# Design review: a nanobody against a Paenibacillus HicB antitoxin

The surface covered on this target, a type II toxin-antitoxin system HicB family antitoxin from Paenibacillus, was a helix and nearby loops mixing charged and hydrophobic side chains. The binder was a 117-residue nanobody. All structures and binding outcomes here came from computational prediction, not measurement.

Target sequence: MQKDIEYYMSLNYTYRFQYVTNDPNYPQGYYFGSFEELDGCHTDAPTVEQLLTDLEEVKRDWLETKLEMGFPVPEPKR

Starting nanobody: EVQLVESGGGLVQTGGSLRLSCTASGSTVSLPDMGWYRQVPGTQYELVAGIESDGTTDYEDSVKGRFTISRDNAKNTLYLQMNSLKPEDTGMYYCAGADESTLDISWGQGTQVTVSS

Modelled complex:
Amino acid sequence: MQKDIEYYMSLNYTYRFQYVTNDPNYPQGYYFGSFEELDGCHTDAPTVEQLLTDLEEVKRDWLETKLEMGFPVPEPKR
Amino acid sequence: EVQLVESGGGLVQTGGSLRLSCTASGSTVSLPDMGWYRQVPGTQYELVAGIESDGTTDYEDSVKGRFTISRDNAKNTLYLQMNSLKPEDTGMYYCAGADESTLDISWGQGTQVTVSS
């Protein structure tokens, strides 16, 4: 198959967001985000805008690593 | 950085067994995704067996049922049990792992496996 990094980056992976307020190191709270289909692909940020930007970067890094190692890459459920 | 050291290669007869070991040392970083690779003459490295952070194992079709990847996290060691070896399995075997935080891939020096007829 001719599935490269740009193919996977174009897929509609499922976002999960959470606003975290109970972390004593960050009393102002922060946003945590992840992708349902990509185990361990997550990050946090002080704003939703920053979170979405950071999530795209960590998604690319996660996918590139799986491709480079030759592991199967999950695709979104729907 | 993490340094990977392979051992366990050698000369074995067709039908024999070998167990390869790959020990991570030097760095305290975690390598959740690891794999064994072999170099086929005239080609690039190919994944023989992989183990992912969630425990999922992946095998090349030609080794399924004969090779088993496993790891011992307490010893920072990855294993490849190779049974029912064939001359086609002859090659240099490399261990590789992805750093948890940087995602850089570290490679070992390789260990030679030679299977005689």

Numbering is sequential along each chain, with no antibody scheme applied, and every change was to the binder. At the start, binder D33 and E52 formed salt bridges with target K66. Binder Y37 hydrogen-bonded to the backbone of target M69, while binder L47 and D58 lay against target F71 and P72, respectively. From CDR3, L103 and I105 reached the target helix.

## The target helix and its flanking loops

The first step made D33→S and E52→R. Both acids had paired with target K66 and touched F71, and D33 also met target M69. Predicted binding went down, and the starting design was retained. The variant could not be placed reliably, plausibly because the lysine had lost both partners and now faced a positive charge.

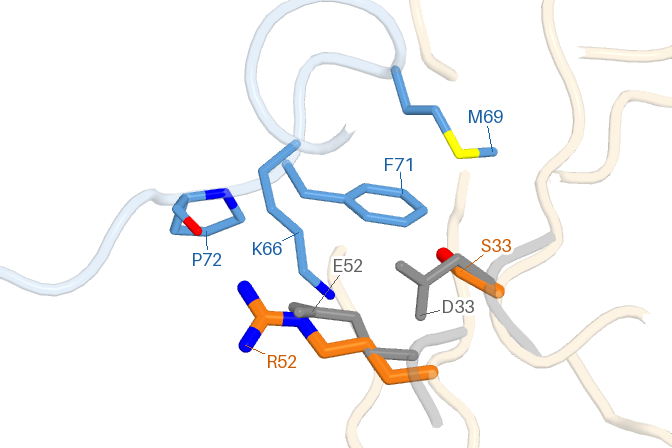
E52→R and D33→S, overlaid on the earlier pose by target K66, M69, F71 and P72, with old side chains gray, new ones orange and target residues blue. Only one of the repeated predictions is pictured each time, with dashes for its possible hydrogen bonds; the description keeps to bonds found in a majority of the models.

Next came S53→R and E100→M. The serine had only grazed target D39, and the glutamate had no stable contact. The binder showed a predicted gain in affinity, and both changes were carried forward. R53 formed a salt bridge with target D39, while M100 made a backbone hydrogen bond to target W62 and lay against W62, T65 and K66. Binder L103 and I105 also reached target T65. Charge pairing and added nonpolar packing probably helped, though their shares could not be separated.

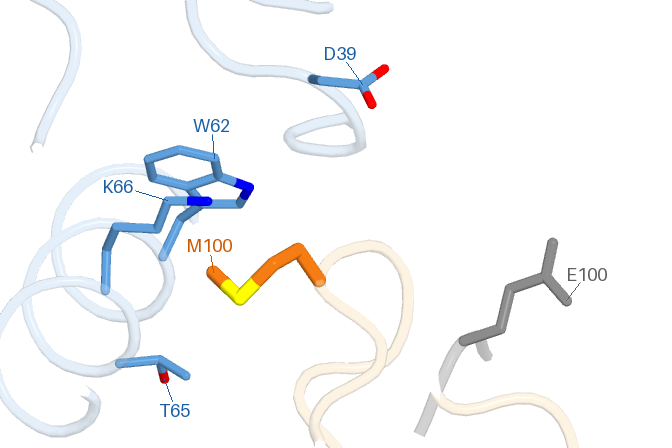
E100→M by target D39, W62, T65 and K66, with the old binder overlaid on the new pose.

M100→L and S101→V replaced that methionine and a serine resting on target G40. Predicted recognition of the target was far poorer than for the best design so far. No dependable pose emerged, but branched side chains may have fitted this spot badly.

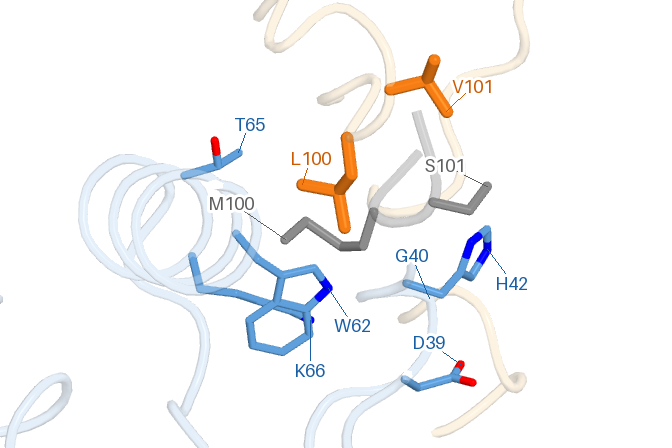
M100→L and S101→V by target G40, W62, T65 and K66.

A98→V and D99→L altered an alanine that brushed target M69 and an aspartate with no regular partner. Against the best design so far, the predicted advantage went to the variant, which was kept. V98 only skimmed target T65 and M69, and L99 made no lasting contact. However, binder W107 now met target M69 and binder L47 met target G70, suggesting an indirect effect on how the nanobody sat.

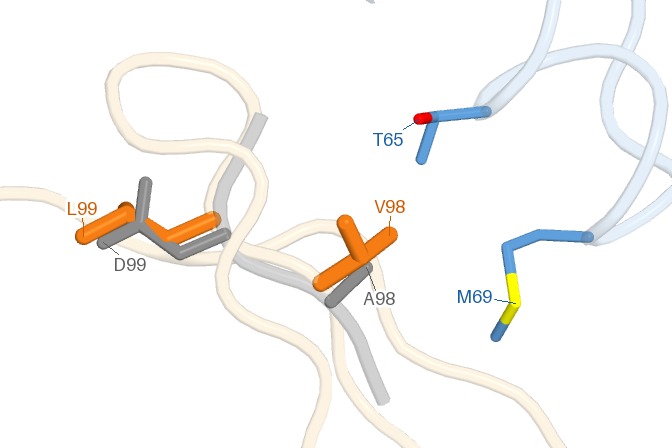
A98→V and D99→L by target T65 and M69.

## CDR2 and CDR3 around target W62 to P72

L31→F changed a CDR1 residue with no steady contact, and D58→H replaced the aspartate on target P72. Modelled binding fell sharply. H58 touched both target F71 and P72, but binder R53 lost its salt bridge and M100 its packing on target W62. F31 found no partner, so local contacts did not explain those losses.

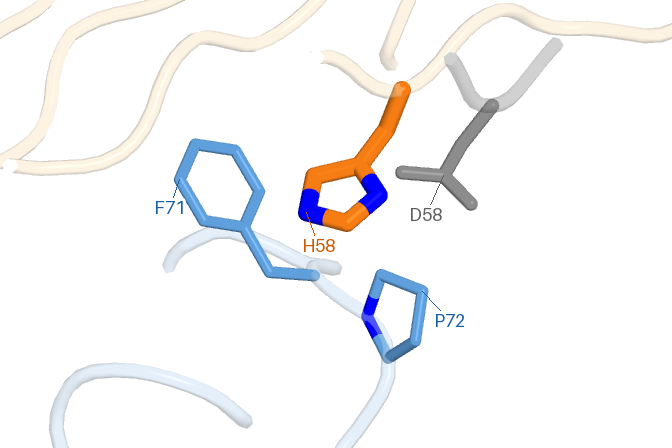
D58→H by target F71 and P72.

D58→H was then paired with M100→E, changing the residues on target P72 and on W62, T65 and K66. The binder lost predicted affinity relative to the best design so far. H58 again covered target F71 and P72, but E100 held no stable contact. A carboxylate probably suited the methionine's largely nonpolar site poorly.

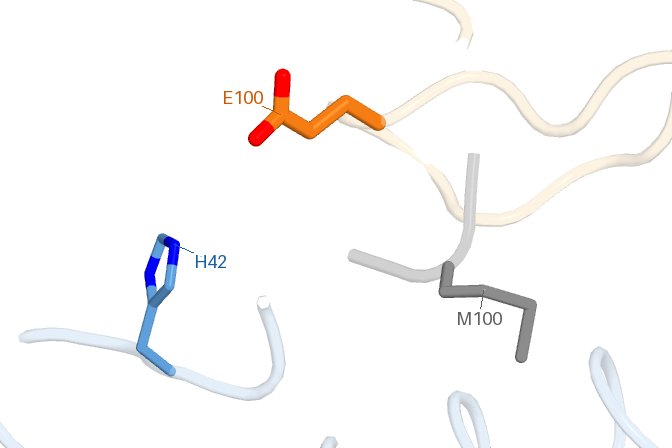
M100→E by target H42, with the old binder overlaid on the new pose.

R53→N, M100→I and I105→V changed the partner of target D39, the methionine on target W62, and an isoleucine on target T65 and M69. Computed recognition was much poorer. There was no trustworthy pose, though losing a charge pair while shortening two packing residues offered a likely reason.

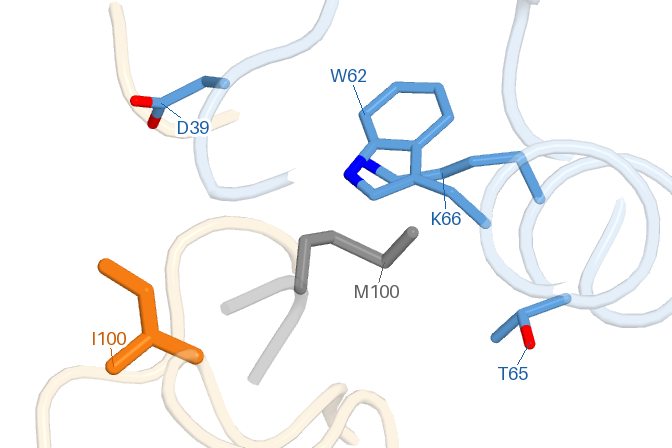
M100→I by target D39, W62, T65 and K66.

Another step combined I51→Y, E52→F and M100→I. I51 had grazed target F71, E52 had engaged target K66 and F71, and M100 had lain on the helix. The predicted advantage lay heavily with the best design so far. The variant's placement was uncertain, and added aromatic bulk, the missing acid or the missing methionine could each have contributed.

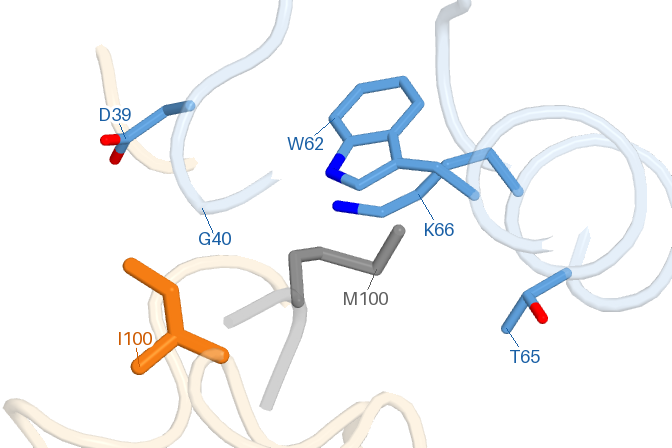
M100→I by target D39, G40, W62, T65 and K66.

E52→K reversed a charge beside target K66, while L103→M replaced a leucine on target D61, W62 and T65. Predicted binding dropped steeply, leaving no reliable pose. As with the earlier arginine at 52, repulsion from the target lysine was plausible, although neither change was tested alone.

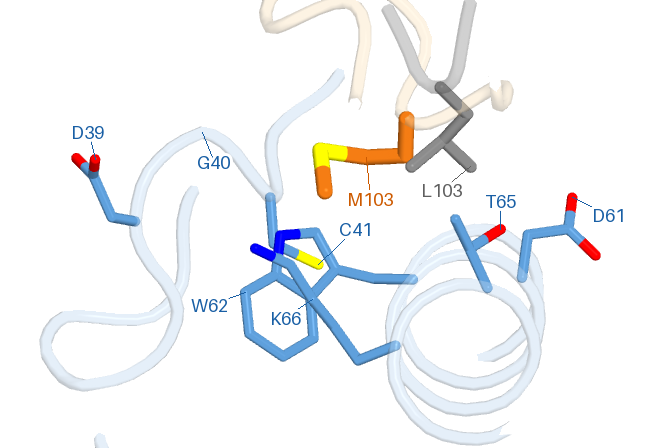
L103→M by target D61, W62, T65 and K66.

G50→P and M100→L replaced a glycine lightly touching target F71 and the methionine on the helix. The binder showed a large loss in expected affinity and could not be positioned with confidence. Proline may have strained the backbone, and leucine at 100 had now accompanied two large losses.

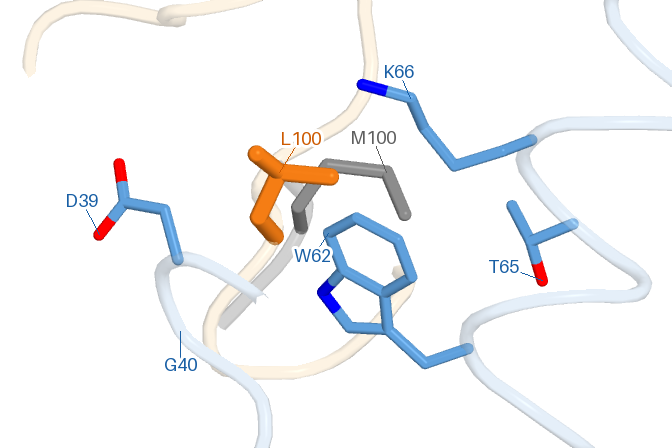
M100→L by target D39, G40, W62, T65 and K66.

D58→G removed the side chain on target P72, and A96→N enlarged one just within reach of target M69. Predicted recognition was far poorer. Without a settled pose, lost packing and a polar amide crowding the target methionine remained conjectures.

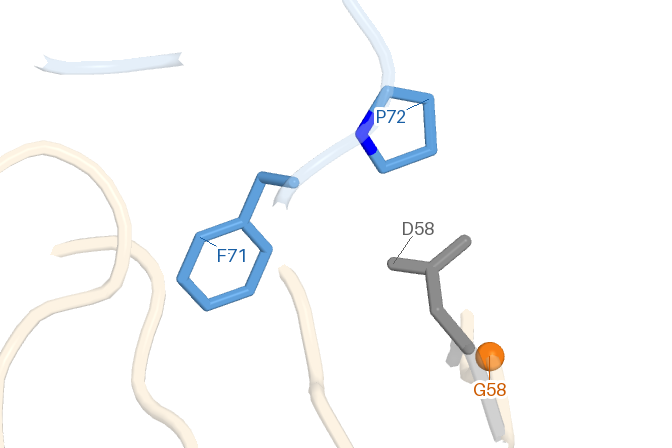
D58→G by target F71 and P72, with the variant overlaid on the earlier pose.

P32→L, D58→H and L99→D came together. Of the old residues, only D58 had a steady contact, with target P72. Against the best design so far, the computed advantage went to the variant, and all three changes were kept. H58 spanned target F71 and P72, as suits an aromatic ring, while L32 and the restored D99 made no stable contact. Histidine had also appeared in two losing variants, so it could not take sole credit.

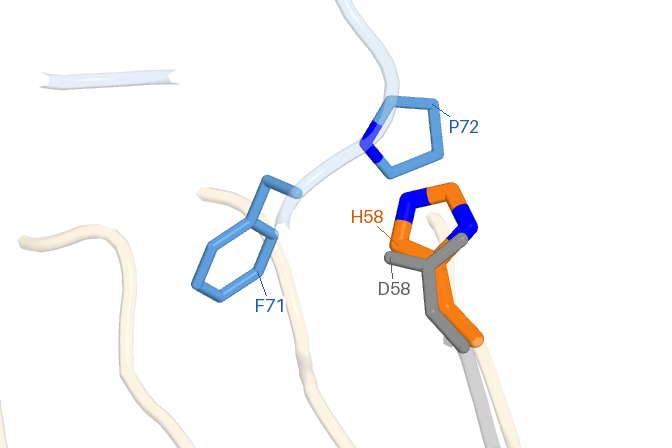
D58→H by target F71 and P72.

## CDR3 on the helix, with CDR1 and CDR2 alongside

H58→N and M100→A took away the ring on target F71 and P72 and the long side chain on target W62, T65 and K66. Predicted binding went far down. N58 barely reached its neighbors, A100 only brushed target G40, and binder L47 left target F71. Both patches appeared to be underfilled.

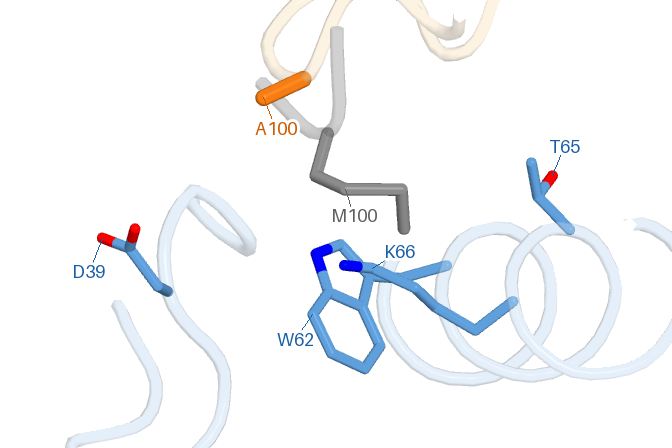
M100→A by target D39, W62, T65 and K66.

V29→I, R53→N and M100→A changed a residue without steady contacts, the partner of target D39, and the methionine on the helix. A large loss in modelled affinity followed. N53 and A100 made only glancing contacts, I29 made no stable one, and binder E52 lost its bridge to target K66. Weaker charge pairing probably compounded the lost packing.

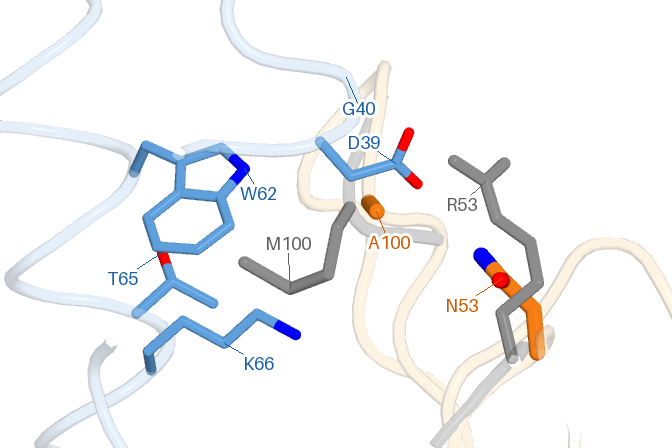
M100→A and R53→N by target D39, G40, W62, T65 and K66.

T28→G and L31→F, at CDR1 positions with no regular target partner, accompanied M100→E at the helix contact. Predicted recognition was much poorer. Neither CDR1 residue engaged, E100 merely grazed target H42, and binder L103 lost target T65. Glutamate again seemed a poor substitute, though F31, now present in two large losses, may have hurt indirectly.

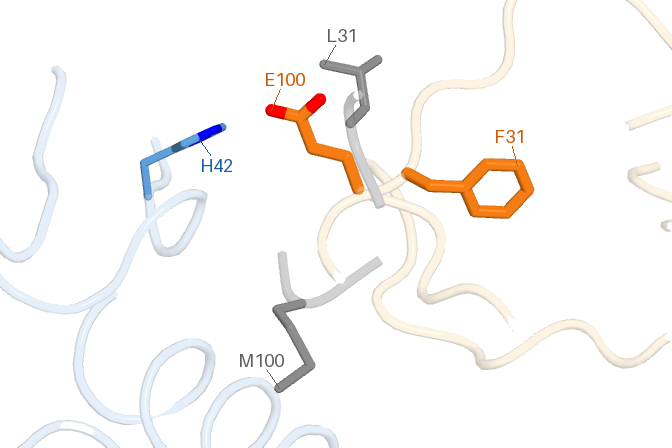
M100→E and L31→F with target H42, the old binder overlaid on the new pose.

D33→S, R53→N and M100→A replaced salt-bridge partners of target K66 and D39, along with the methionine on target W62. The prediction strongly favored the best design so far. S33 lay against target F71, N53 scarcely reached target D39, and A100 had no lasting contact. Extra helix packing by binder V98 and I105 apparently could not compensate.

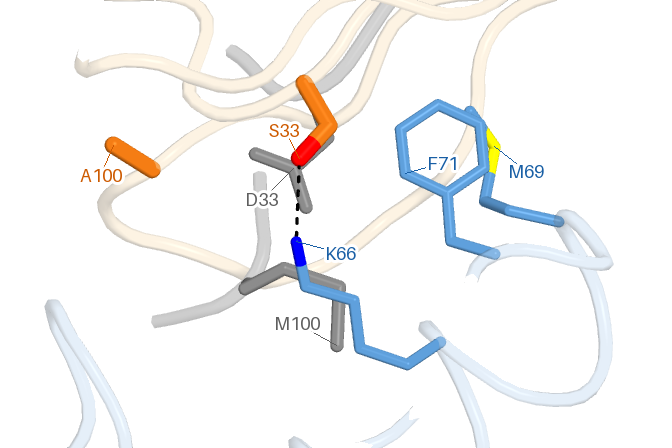
M100→A and D33→S by target K66, M69 and F71, with the old binder overlaid on the new pose.

V98→A and D104→A trimmed a valine skimming target T65 and M69 and an aspartate without a steady partner. Predicted binding went down. A98 settled against target M69, yet binder H58 lost target F71. A shift in seating was possible, but the contacts did not reveal which change mattered.

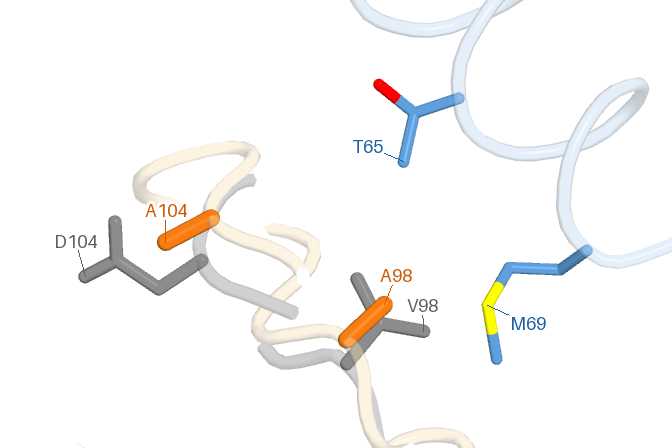
V98→A and D104→A by target T65 and M69.

## The interface as a whole

The best design overall came from the twelfth step and differed from the start by P32→L, S53→R, D58→H, A98→V and E100→M. Its predicted binding was far better than the starting design's, and its interface was modelled with confidence.

Final nanobody: EVQLVESGGGLVQTGGSLRLSCTASGSTVSLLDMGWYRQVPGTQYELVAGIERDGTTHYEDSVKGRFTISRDNAKNTLYLQMNSLKPEDTGMYYCAGVDMSTLDISWGQGTQVTVSS

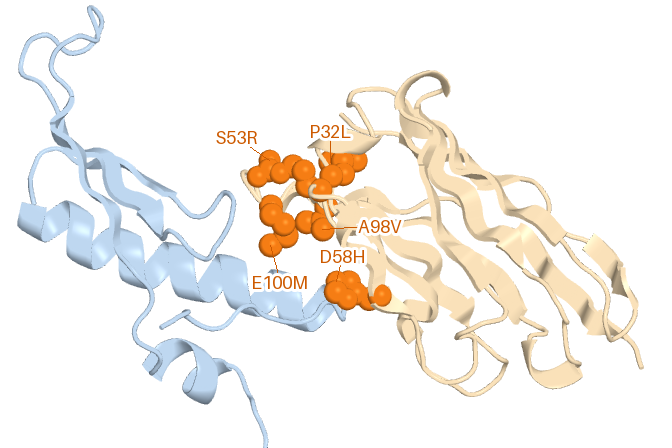
The final complex, with the target pale blue, the binder pale orange and side chains that differ from the start as orange spheres.

The predictions favored nonpolar cover for the target helix, flanked by matched charges. That meant methionine at binder position 100 on target W62, T65 and K66, supported by binder L103 and I105, with binder Y37 and W107 on target M69. They favored acids at binder 33 and 52 for target K66, and arginine at 53 for target D39. Binder L47 and H58 covered the target's F71 and P72 patch, while binder L32 and V98 were retained without a clear direct role.

The predictions disfavored positive charge at binder 52, asparagine at 53, phenylalanine at 31, and every replacement tried for M100, whether branched, small or acidic. Because changes always came in groups, these preferences remained inferences, and the most consistent was for a long, flexible, nonpolar side chain at position 100.